The target was a thioredoxin from Rhodoferax, a member of a family of small disulfide-exchange proteins. Its binding site consisted mostly of loops, with a short piece of helix, and combined exposed hydrophobic side chains with many acidic ones.

Target sequence: MPQAIKSIVNSPSLWVACLCADWCGSCRDYQERFEQVGRSFPGAEFVWIDIEDQADLVDPIEVDNFPTLLVLVDQQVRFFGSITPQTETLQRLVQAQLESTAPSTPANPALTALAQRLLAQQA

Starting binder, 87 residues: PRLRIGFESMELFRAARPFRRELRRFIRSVDSDELRVYLRITAYGGYYYFYVIARVGGRERRLYIRSRGDFERVYRRIRRFVEEFLQ

This is the structural model for those sequences.
């Protein structure tokens, strides 16, 4: 196998998923900001997840606030929680993950399973 | 099968959590890949309003429920409605 082909085959190490719902007006407002930030980090995978459309993906995780982020680095959960819907908050979080070499904090099994389902779905 | 639920507010969304879980479990169990169920829940004047559409291909049926908040009774009515629609 040519070395150039072998060295180019990469998956994004950073995934940023936003869990939201279309019926929620603040989610619709935030989606544009989320996508705008994603365009500033083309090496990362930004995924918008509507919890009503993709309930099978999200179950059994309970989401009670929007927006809620799930951040993966090297297929490991680095962050799961609600955030303020500000562009700068997301930018700083993403930039920090790109610069970090710290090990991931172990997630509970349900979050690990969610991460695996997300990665498998997008593959 | 697919279920899509819309809520008027975050408060209603949180309050309906047992109902949401129960209904989703039921719909997931239905042996029909083409079934689509749409539900909107609103609240006004001390009542909750449920607007339900069940659809298979080009066929559809609608159900409207006004309730004082007995979500378990509403769930049973929607379940029966879907079961009858599929017969």
């Amino acid at each position: 196998m040519p070395q150039a082909i072998k060295s180019i085959v990469n998956s994004p190490s950073l995934w940023v998923a936003c869990l939201c719902a279309d019926w929620c007006g603040s989610c619709r407002d935030y989606q544009e900001r989320f996508e705008q930030v994603g365009r500033s980090f083309p090496g990362a995978e930004f995924v918008w997840i509507d919890i009503e459309d993709q309930a099978d993906l999200v179950d059994p995780i309970e989401v009670d606030n929007f927006p809620t982020l799930l951040v993966l680095v090297d297929q490991q959960v680095r962050f799961f929680g609600s955030i303020t819907p500000q562009t700068e908050t997301l930018q700083r979080l993403v930039q920090a993950q790109l610069e970090s070499t710290a090990p991931s904090t172990p997630a509970n099994p349900a979050l690990t399973a969610l991460a695996q389902r997300l990665l498998a779905q997008q593959a | 099968p697919r279920l899509r639920i819309g809520f008027e507010s975050m408060e209603l969304f949180r309050a309906a959590r047992p109902f949401r879980r129960e209904l989703r479990r039921f719909i997931r169990s239905v042996d029909s890949d083409e079934l689509r169920v749409y539900l909107r829940i609103t609240a006004y004047g001390g009542y909750y309003y449920f607007y339900v559409i069940a659809r298979v291909g080009g066929r559809e049926r609608r159900l409207y429920i006004r309730s004082r908040g007995d979500f378990e009774r509403v769930y049973r009515r929607i379940r029966r409605f879907v079961e009858e629609f599929l017969q």

All structures and outcomes here were computed rather than measured, with binding changes reflecting how a structure prediction rated each variant's interface.

The starting binder used its first strand and first helix. On the strand, R4 formed salt bridges with target D22, D50 and D53, I5 hydrogen-bonded through its backbone to E52, and F7 lay against W23. On the helix, M10 and F13 covered target W23 and F66, while R14, R17, R21, R24 and R28 faced the polar stretch from E52 to N65. Each step modified the baseline, meaning the best design so far.

The first step was R4->Y, and the predicted grip on the target loosened sharply. Tyrosine only grazed target D53, giving up the arginine's salt bridges, and the bond from binder I5 to E52 disappeared too. A neutral ring was probably a poor match for clustered carboxylates.

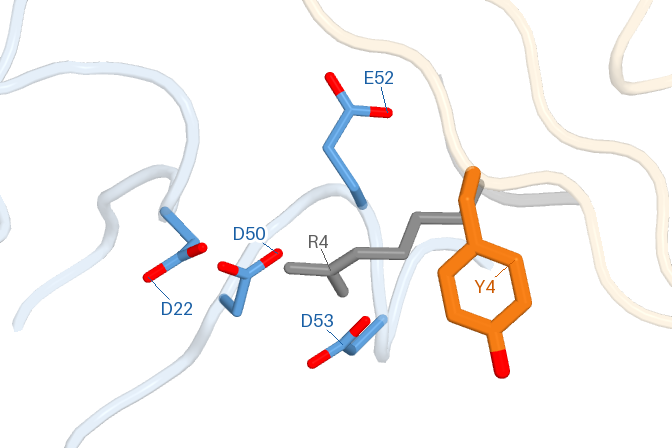
R4->Y near target D22, D50, E52 and D53, with the old side chain gray, the new one orange and target residues blue. The close-ups each come from a single predicted structure, whose polar contacts are dashed; some don't hold up in repeat predictions, and the text doesn't count them.

R4->K + G6->S was predicted to be a better binder than the baseline, and replaced it. Lysine kept the salt bridge to target D53 and leaned against E52, while serine rested on W23, which glycine had hardly reached. Binder F13 also gained contact with V63, and R28 with D59. Retaining the charge while filling space beside the tryptophan may have helped, but neither replacement was tested alone.

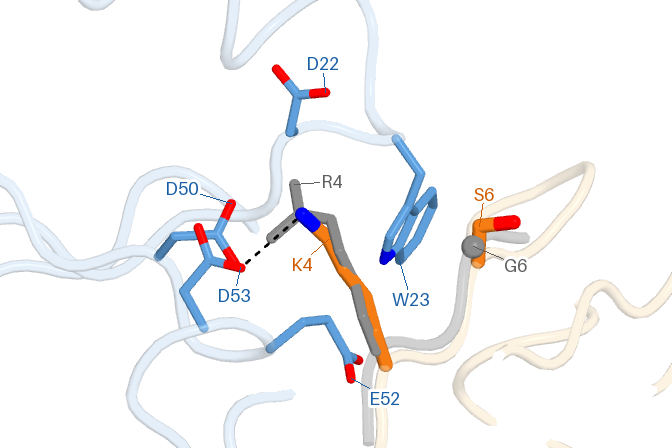
R4->K + G6->S with target D22, W23, D50, E52 and D53.

With I5->R, affinity in silico fell far below the baseline. The backbone bond to target E52 had tied down this part of the strand, and now no reliable binding arrangement emerged. Arginine has the same backbone groups, so the trouble may have been a long, charged side chain where the strand needed a hydrophobic one.

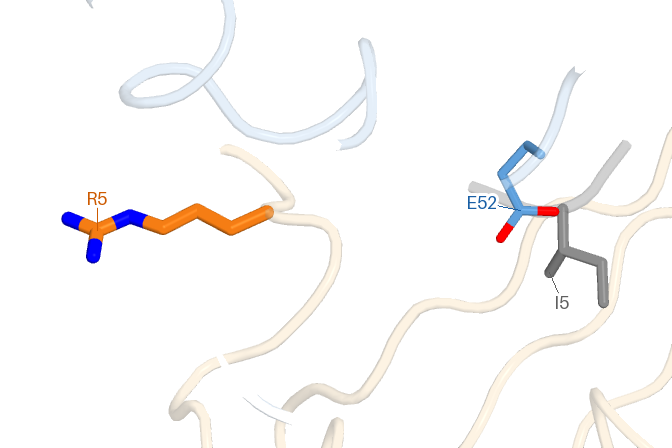
I5->R, overlaid on the earlier design's pose, beside target E52.

For S9->M + F13->A, the modelled grip weakened drastically. Binder S9, in a loop, had only brushed target W23, whereas F13 had nestled among W23, I51, V63, D64 and F66. The variant could not be placed with confidence. Removing that central ring was the likelier cause, although the methionine may have contributed.

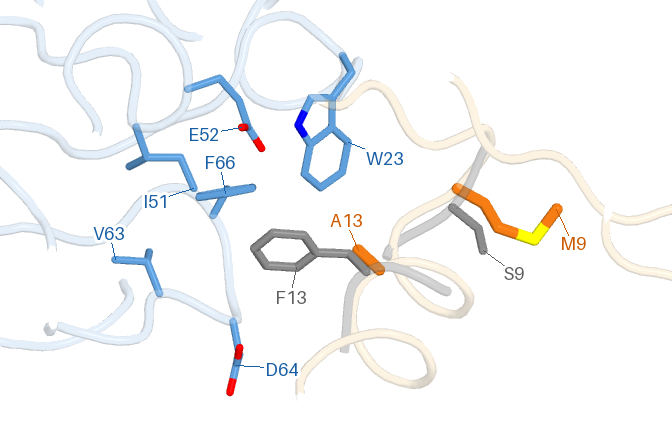
F13->A and S9->M with target W23, I51, E52, V63, D64 and F66.

A16->L was predicted to bind about as well as the baseline, and was not kept. Neither residue at this helix position touched the target consistently, so the added bulk apparently had little to act on. Elsewhere, binder R17 gained a hydrogen bond to the V63 backbone, while S6 lost W23 and F13 lost V63.

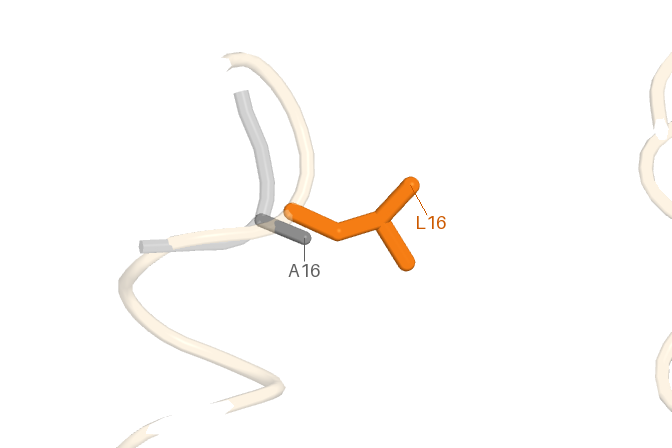
A16->L, with no target residue close enough to be drawn.

After R17->E + R24->P, computed affinity declined steeply. Binder R17 had paired with target E62 and D64, and R24 with E52, and without them the docking was uncertain. Glutamate would face like charges, and proline tends to disrupt a helix, so either could have been responsible.

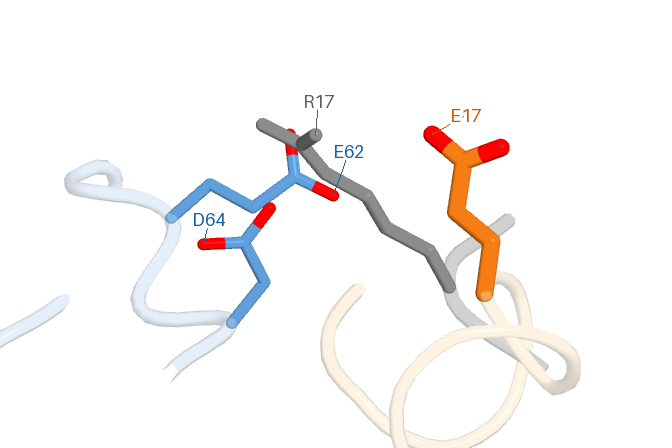
R17->E with target E62 and D64.

With F7->N, the predicted hold on the target became much looser. Phenylalanine had sat against target W23, and the variant found no convincing pose. A small polar amide presumably could not replace an aromatic face beside the indole ring.

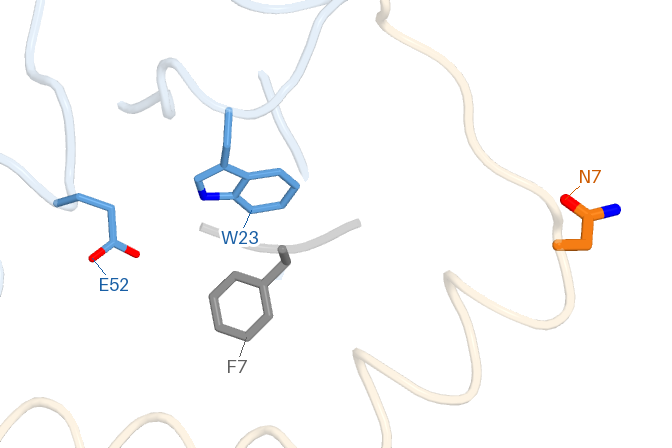
F7->N, overlaid on the earlier design's pose, near target W23 and E52.

I5->V came out as a better predicted binder and became the baseline. The backbone bond to target E52 survived, binder R20 gained a salt bridge to E52, and R17 reached the V63 backbone, although F13 lost its contact with V63. Valine, like isoleucine and unlike arginine, is hydrophobic and beta-branched, and its smaller size may have let the strand settle better.

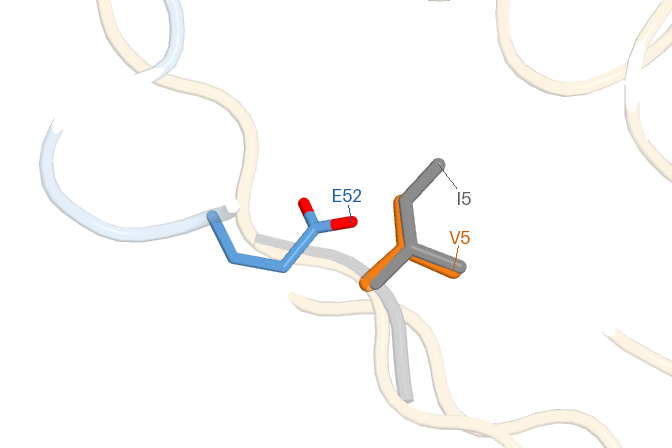
I5->V beside target E52.

R17->L improved affinity in silico and was also carried forward. This helix position surrendered its salt bridges to target E62 and D64 and its bond to the V63 backbone, leaving leucine resting against D64. Meanwhile, binder F13 gained V63 and D64, R20 hydrogen-bonded to the I51 backbone, and R24 let go of E52. Snugger packing around F13 seems to have outweighed the lost charge pairs.

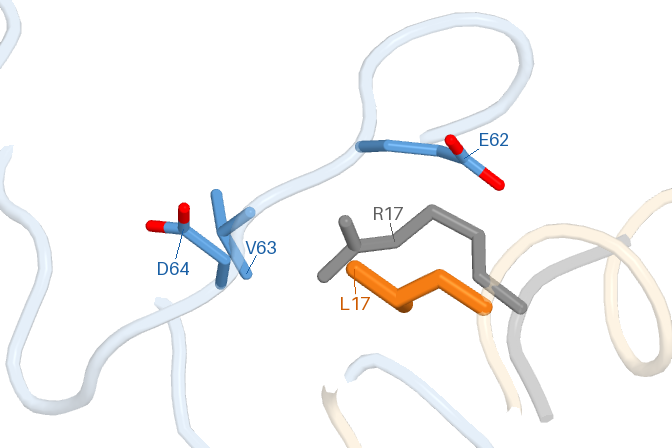
R17->L with target E62, V63 and D64.

With L17->S, the modelled grip loosened. Serine lost the contact with target D64 and scarcely reached E62, suggesting that this position needed some bulk. Binder R24 also traded D56 for E52.

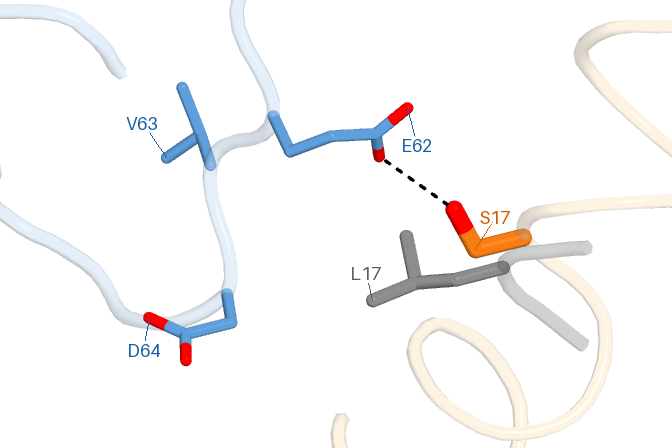
L17->S with target E62, V63 and D64.

R21->W was predicted to be a worse binder than the baseline. Tryptophan spread across target D59, P60 and E62 but sacrificed the salt bridge to E62, and binder R24 again exchanged D56 for E52. On this acidic loop, charge appeared to be worth more than extra surface.

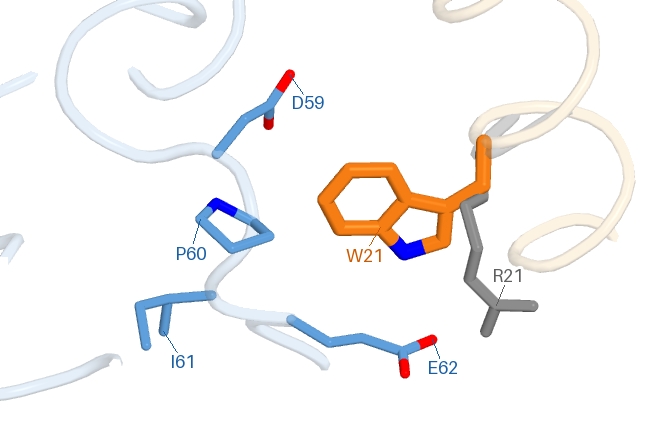
R21->W with target D59, P60, I61 and E62.

For M10->L + R28->H, computed affinity declined. Leucine still touched target N65 and F66 but missed W23, which the longer methionine had reached. Histidine, shorter and mostly neutral, just skimmed D56, where arginine had bridged to D56 and D59. Binder R24 also left those aspartates for E52, and R20 lost the I51 backbone. The cost could not be assigned to either replacement.

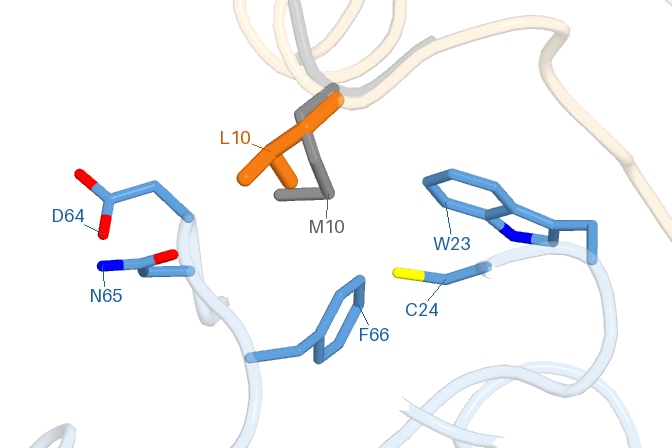
M10->L with target W23, C24, D64, N65 and F66.

With R20->K, the predicted grip neither tightened nor loosened appreciably, so the baseline stayed. Lysine preserved the salt bridge to target E52 but not the bond to the I51 backbone, which thus looked dispensable. Binder R24 moved from D56 and D59 to E52 here too, so that shift alone was unlikely to explain the earlier declines.

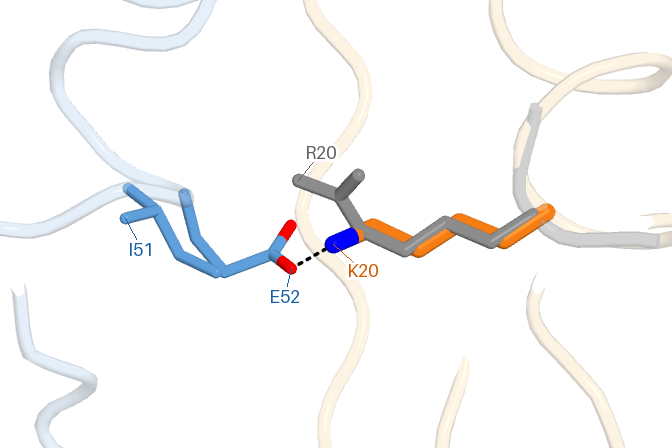
R20->K with target I51 and E52.

R20->N gave a weaker predicted binder than the baseline. Asparagine made only glancing contact with target E52 and lost the I51 bond, while binder R24 shifted as before. The comparison with lysine pointed to a need for positive charge with enough reach.

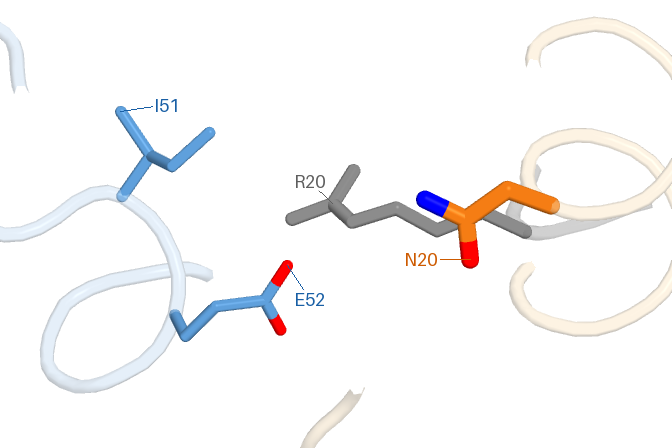
R20->N with target I51 and E52.

L3->G + L17->I lowered affinity in silico. Strand position 3 was marginal to target E52 before and after, isoleucine met D64 as leucine had, and binder R24 lost D56. These contacts explained little. Glycine may have loosened the strand, or isoleucine may have suited the helix less.

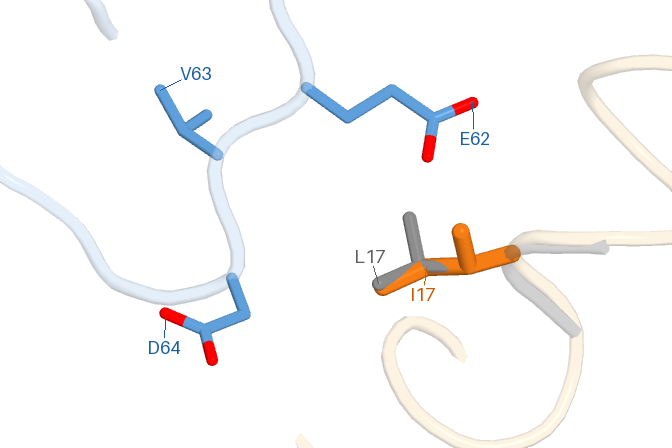
L17->I with target E62, V63 and D64.

With K4->N, the modelled grip slackened. Asparagine touched target E52 and turned the salt bridge with D53 into a hydrogen bond, while binder R20 lost the I51 backbone and R24 lost D56. As with tyrosine, removing the positive charge was the probable cost.

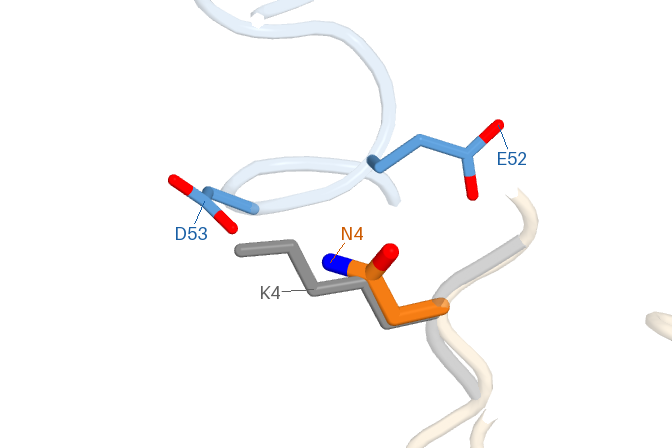
K4->N with target E52 and D53.

The best design overall carried R4->K + I5->V + G6->S + R17->L. It was predicted to bind far better than the start, with a confidently modelled interface.

Final binder: PRLKVSFESMELFRAALPFRRELRRFIRSVDSDELRVYLRITAYGGYYYFYVIARVGGRERRLYIRSRGDFERVYRRIRRFVEEFLQ

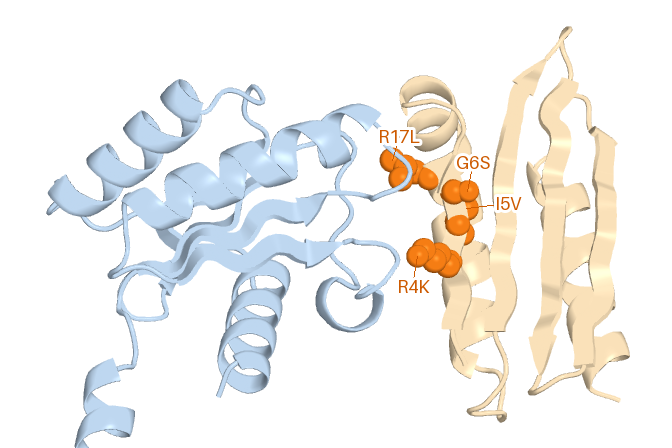
The final complex, with the target pale blue, the binder pale orange and side chains that differ from the start as orange spheres.

For this target, the predictions favored a hydrophobic center ringed by positive charge. Binder F7, M10 and F13 covered target W23, with the latter two also reaching F66 and S6 sitting alongside. Position 5 did best with valine, its backbone bonded to target E52, and position 17 with leucine against D64. Around them, the preference was for long basic side chains: K4 for target D53, arginine or lysine at 20 for E52, and R21 for E62. Binder R24 and R28 paired with D56 and D59, and R14 hydrogen-bonded to N65 and the D64 backbone, though none of these was tested alone.

The predictions argued against neutral residues at binder positions 4, 20 and 21, arginine at 5, serine at 17 and loss of the ring at 7. Less certainly, they also disfavored shrinking F13 or putting an acid or proline on the helix's binding face.